# Sequence Replacements in an 81-Residue Minibinder against a TonB C-Terminal Domain-Containing Protein from Flavobacteriaceae

Target sequence: MIKKLTFVLVAILTTQWAFTQEKETEDIPLSYVMVTPIYPGCEDETNNYFRKSCFSKKINEHFFEYFDVRKATKKTKLKPGKYKIYISFVVNTEGKITKIKTSAPHKNIEKEARRVMSFLPKITPGKINGLPSDVPFSLPVLFEITR

Starting minibinder sequence: MRTLRFRARLLNGHEYDITLTILRLEGEDRGRRRAVRALLRVDLGEGVAQYLDLPLVFENATPEEDEENVYESMYNFIVGR

The target site combined a mostly helical face, running from Y49 to R70, with an exposed strand, V141 to I145. Its aromatic residues Y49, F50, F64 and F67 lay among acids (E45, E61, E65, E144) and bases (K57, R70). In the starting design, binder strand 4 ran alongside the target strand, with backbone pairing from G47, A49 and Y51 to T146, E144 and L142. Other binder side chains covered F64, V69 and the helical face.

Binding was never measured in this work: every structure and every effect described below was computed by a structure prediction model. The parent sequence is the best design so far, and each new design was compared with it.

1. The first design carried E26D/E28D/Y51P. It was predicted to impair binding severely, and the parent sequence was retained. In the parent, binder E26 hydrogen-bonded to target Y49, E28 had no lasting contact, and Y51 paired through its backbone with target L142, packed on L142 and F143, and hydrogen-bonded to E144. The model could not place the new design reliably, so its contacts cannot be read. Proline lacks the backbone hydrogen that strand pairing commonly uses, which may have contributed, but the three replacements were not separated.

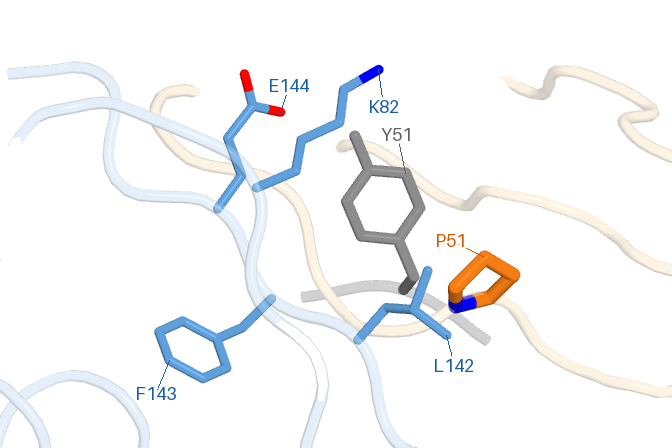
Close-up of Y51P laid onto the earlier design's pose, with the old side chain gray, the new one orange, and target residues K82, L142, F143 and E144 blue. These views use one predicted model apiece and draw its polar contacts as dashes; the text goes by what most predictions agree on, which may be fewer bonds.

2. The replacement L54N, on binder strand 4, was predicted to improve binding and became the parent sequence. L54 had rested on target K57; N54 kept that contact and added a hydrogen bond to E61. The pose also shifted: the Q50 side chain now hydrogen-bonded to the backbone of target F64 and F67, and L52 reached E61, while L10 left F64. A polar side chain probably suited the charged surface formed by K57 and E61.

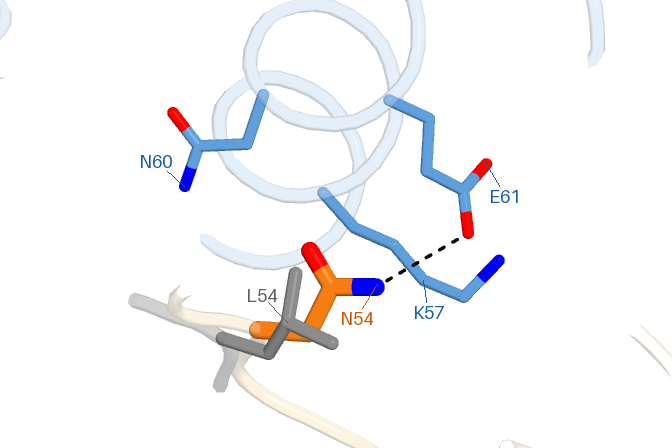
Close-up of L54N with target residues K57, N60 and E61.

3. E26I/R33E/F77E followed, and the model predicted much weaker binding, so the parent sequence stood. Binder E26 had only grazed target Y49, and I26 made no lasting contact. R33 lost both its salt bridge with target E45 and its packing on F50. F77, on the binder's helix, had covered E61 and F64, whereas E77 merely brushed I2 in a shifted pose. Two of the replacements placed negative charge where the target is already acidic, a likely source of repulsion, although their shares are unknown.

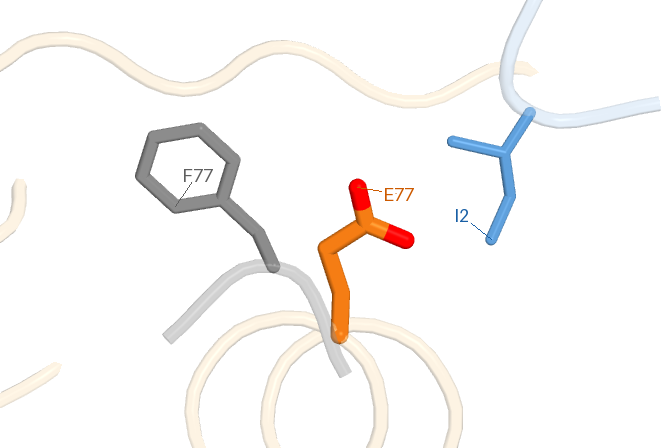
Close-up of F77E, the old binder laid onto the new pose, with target residue I2.

4. With E26I/Y51I/P55Y, binding was predicted to be impaired, and the parent sequence was kept. I26 packed on target Y49. I51 preserved the backbone pairing with L142 and touched K82, but gave up F143 and the hydrogen bond to E144. Y55 held only S53, where P55 had also covered S56 and K57. Elsewhere, Q50 lost its hydrogen bonds to the backbone of F64 and F67. Isoleucine has no hydroxyl group with which to replace tyrosine's polar contact, which may explain part of the combined loss.

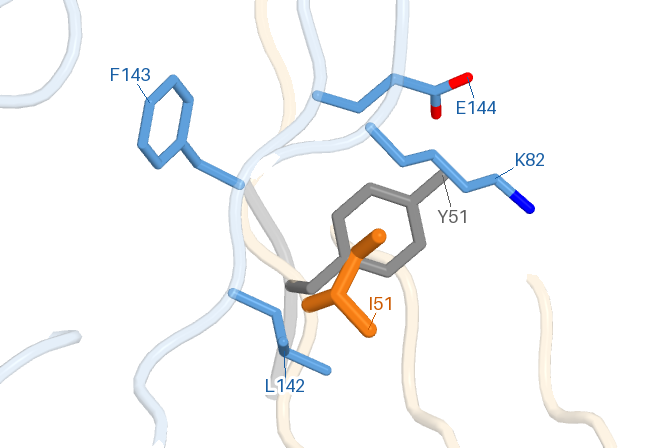
Close-up of Y51I with target residues K82, L142, F143 and E144.

5. The next design combined L11F/A49P/N54E. A severe impairment of binding was predicted, and the design was not carried forward. In the parent, L11 had no lasting contact, A49 paired backbone to backbone with target E144, and N54 touched K57 and hydrogen-bonded to E61. No trustworthy pose was obtained for the new design. Proline at position 49 may have disturbed the strand pairing, but the grouped replacements leave this unproven.

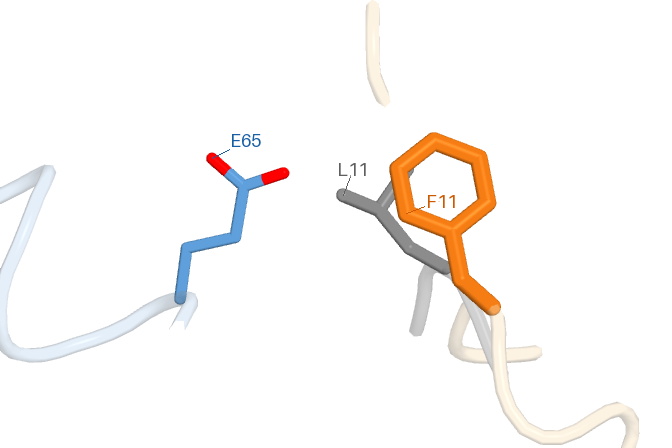
Close-up of L11F laid onto the earlier design's pose, with target residue E65.

6. Q50F was tested alone and was predicted to impair binding; the parent sequence remained in place. The Q50 side chain had hydrogen-bonded to the backbone of target F64 and F67 while packing on F64 and V69. F50 instead packed on F63, F64, F67, V69 and V141. In the shifted pose, however, N54 lost both K57 and E61, and L52 lost E61. The added aromatic packing apparently did not repay the polar contacts given up in this sequence.

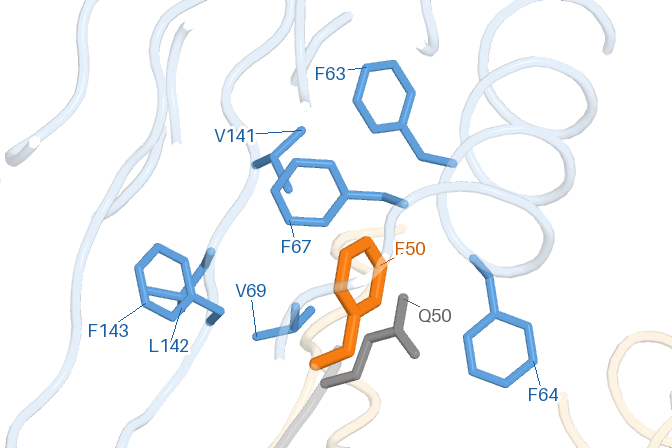
Close-up of Q50F with target residues F63, F64, F67, V69, V141, L142 and F143.

7. E28L, a single replacement on binder strand 2, was also predicted to impair binding and was set aside. E28 had packed on target Y49, and L28 covered both Y49 and F50. Yet the pose moved, the Q50 side chain exchanged its hydrogen bonds to the backbone of F64 and F67 for one to F63, and N54 lost its bond to E61. Greater nonpolar contact at position 28 probably counted for less than these polar losses.

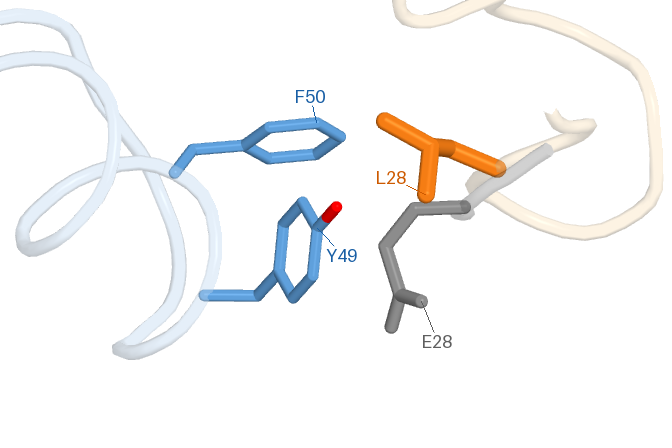
Close-up of E28L with target residues Y49 and F50.

8. For N54S/V57M, the prediction was a large loss of binding, and the parent sequence was unchanged. S54 scarcely met target K57 and no longer hydrogen-bonded to E61. M57 packed on Y49 as well as F50, which V57 had already contacted. The Q50 bond to the F67 backbone and a salt bridge from binder R81 to target E65 also disappeared. Serine is shorter than asparagine and may not have reached E61, though the effect of M57 was not isolated.

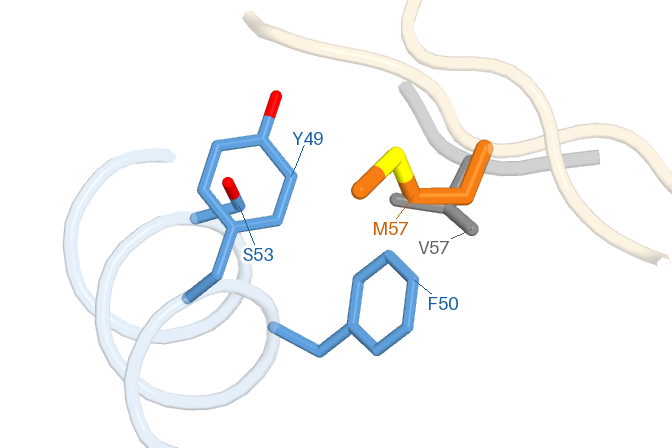
Close-up of V57M with target residues Y49, F50 and S53.

9. E28Q/L40R was likewise predicted to impair binding strongly, so the parent sequence was retained. E28 had packed on target Y49, while L40 had no lasting contact with the target. The model gave no dependable placement for the new design, and the parent's contacts do not account for so large a drop.

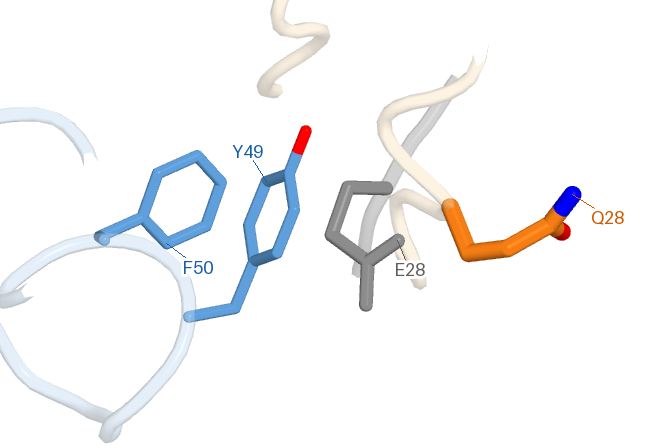
Close-up of E28Q with target residues Y49 and F50.

10. L11R/L56F was predicted to improve binding, and this design became the parent sequence. Neither L11 nor R11 made a lasting contact. F56 stayed on target K57, as L56 had. Around them, R33 exchanged its salt bridge with E45 for packing on Y49, and V57 gained Y49 and S53. The larger aromatic surface of F56 may have helped, but the two replacements were never tested apart.

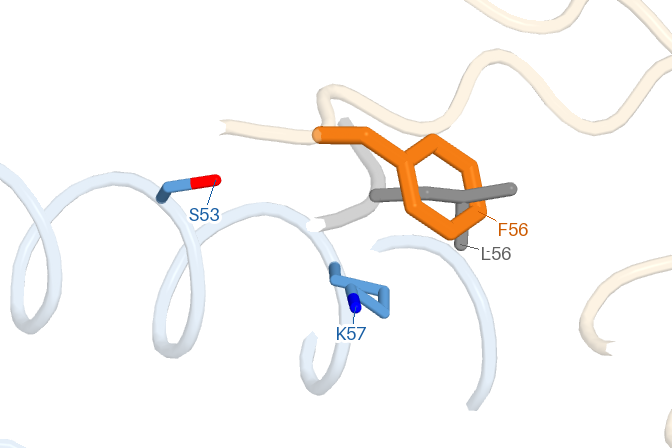
Close-up of L56F with target residues S53 and K57.

11. E28D/R33Q/N54D left predicted binding essentially unchanged, and the parent sequence was kept. E28 had only skimmed target Y49, and D28 lost even that. Q33 packed on F50 in addition to Y49. D54 formed a salt bridge with K57 but also sat near the like-charged E61, where N54 had formed a hydrogen bond. Attraction to K57 and repulsion from E61 may have roughly cancelled.

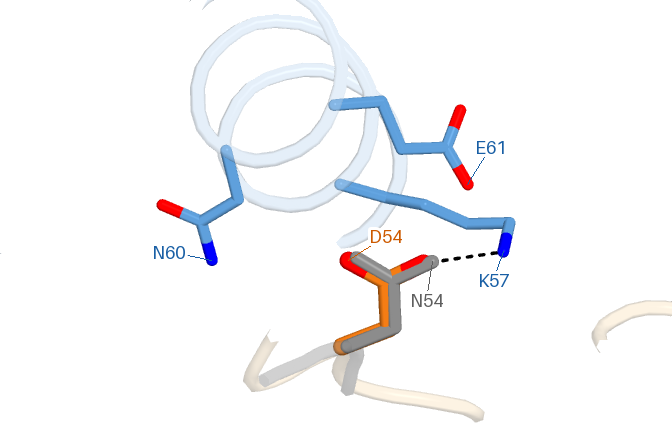
Close-up of N54D with target residues K57, N60 and E61.

12. V48I/L52Y/V57Y was predicted to impair binding severely and was not adopted. I48 still packed on target V69, and Y52 kept N60, E61 and F64 while adding a hydrogen bond to E61. Y57, however, left Y49, F50 and S53 for V8, L9 and V10 near the target's N-terminus, with side-chain hydrogen bonds to the backbone of V10 and A11. The pose shifted, and R33, E46 and N54 each lost a contact. Tyrosine is much bulkier than valine and may not have fitted the original position.

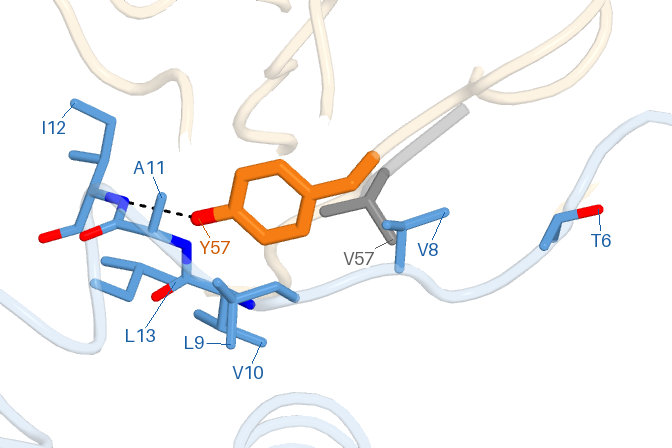
Close-up of V57Y, the old binder laid onto the new pose, with target residues T6, V8, L9, V10, A11, I12 and L13.

13. M74H, on the binder's helix, was predicted to impair binding, and the parent sequence stood. Neither side chain made a lasting contact with the target. The only recorded change was the loss of V57 packing on target S53, which is too little to explain the result.

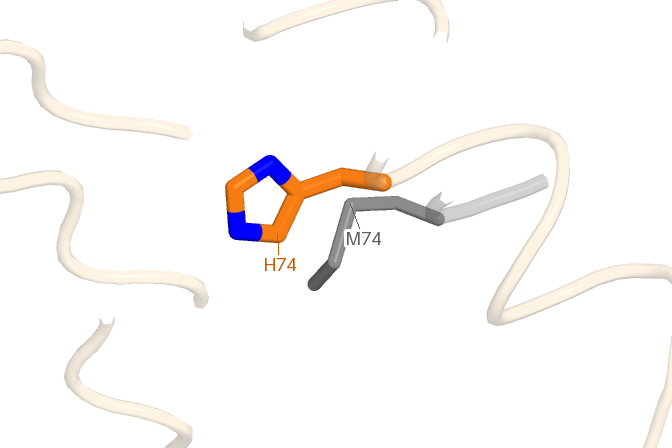
Close-up of M74H, with no target residue close enough to be drawn.

14. Q50F/N54L/I78M was predicted to improve binding greatly, and it became the parent sequence. F50 packed on target F64, F67, V69, V141 and F143, replacing Q50's hydrogen bonds to the backbone of F64 and F67. L54 moved to N60, giving up K57 and E61, while M78 stayed on F64 as I78 had. In the shifted pose, R11 paired through its backbone with E65 and packed on Y66. A large aromatic side chain probably suited the nonpolar surroundings of position 50. Because Q50F alone had fared poorly in an earlier parent, its effect appears to depend on the surrounding sequence.

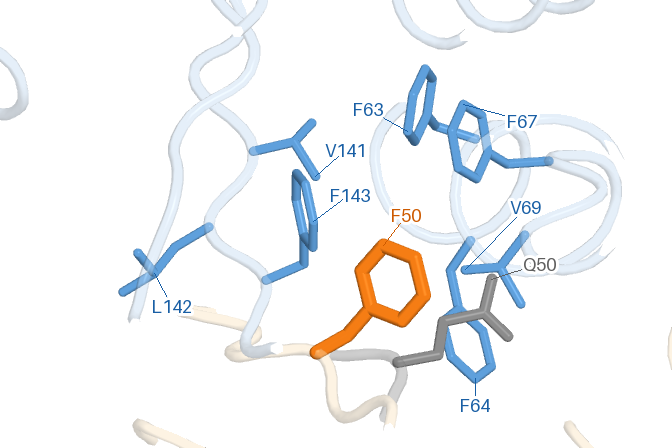
Close-up of Q50F with target residues F63, F64, F67, V69, V141, L142 and F143.

15. R11T/R30Q/F77I was predicted to impair binding and was rejected. T11 kept the backbone pairing with target E65 and the packing on E65 and Y66, and it added hydrogen bonds to E65, but the salt bridge of R11 was lost. Q30 still packed on Y49 and F50 without R30's hydrogen bond to Y49. I77 only grazed K57, E61 and E65, where F77 had packed on E61, F64 and E65. Loss of positive charge beside E65 may have mattered, though the replacements were not separated.

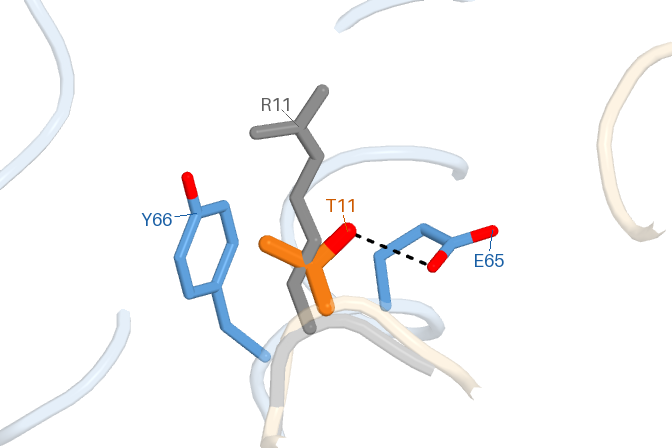
Close-up of R11T with target residues E65 and Y66.

16. F77H, tested alone, produced almost no change in predicted binding, and the parent sequence was retained. H77 kept its packing on target E61 and gained a hydrogen bond to E65, but lost F64. R11 exchanged its salt bridge with E65 for a backbone hydrogen bond, and R30 lost its bond to Y49. The polar contact made by histidine may have offset the lost aromatic packing.

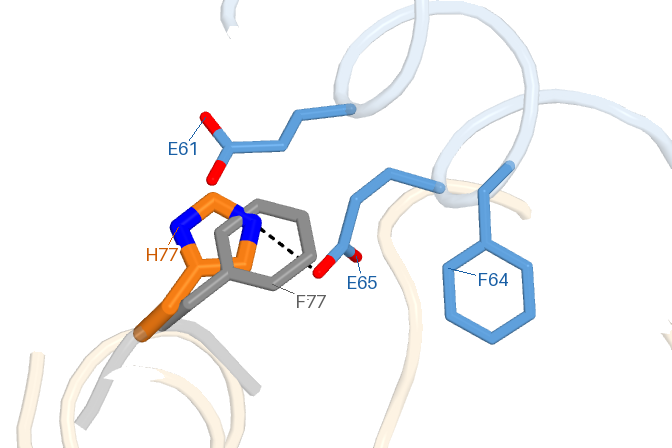
Close-up of F77H with target residues E61, F64 and E65.

The best design overall was that of paragraph 14, with binding predicted to be far stronger than that of the starting design. It differed from the start by L11R, Q50F, L56F and I78M; position 54 had returned to leucine.

Final minibinder sequence: MRTLRFRARLRNGHEYDITLTILRLEGEDRGRRRAVRALLRVDLGEGVAFYLDLPFVFENATPEEDEENVYESMYNFMVGR

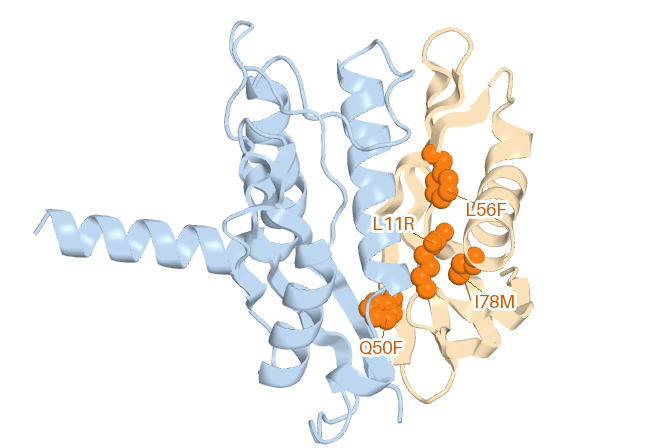
The whole final complex, with the target pale blue, the binder pale orange, and the side chains that differ from the start shown as orange spheres.

**What this target wants from a binder**

The predictions favored a binder strand paired with target residues L142 to T146. Binder G47, A49 and Y51 carried that pairing, and proline at 49 or 51 is best avoided, although each was tested only in a group. Tyrosine at 51 also offered a polar contact to E144 that isoleucine could not.

Beside the strand, target F64, F67, V69, V141 and F143 accepted a large aromatic side chain at binder position 50, but only in a suitable sequence context. Position 54 was linked to that context: asparagine helped when Q50 was present, whereas leucine accompanied F50 in the best design. Nonpolar L10, V42, L44, L52 and M78 completed the cover over F64. At 77, phenylalanine or histidine was tolerated, while glutamate and isoleucine appeared only in weakened groups.

Near the target's acids, arginine was a sensible choice at 11, facing E65, and at 33, facing E45. Glutamine at 33 was tolerated within a neutral group, so the charge there may not be essential, but an acid is a poor prospect. Against Y49 and F50, the predictions favored keeping E28 over leucine and a compact valine at 57, with the latter inferred only from combined replacements.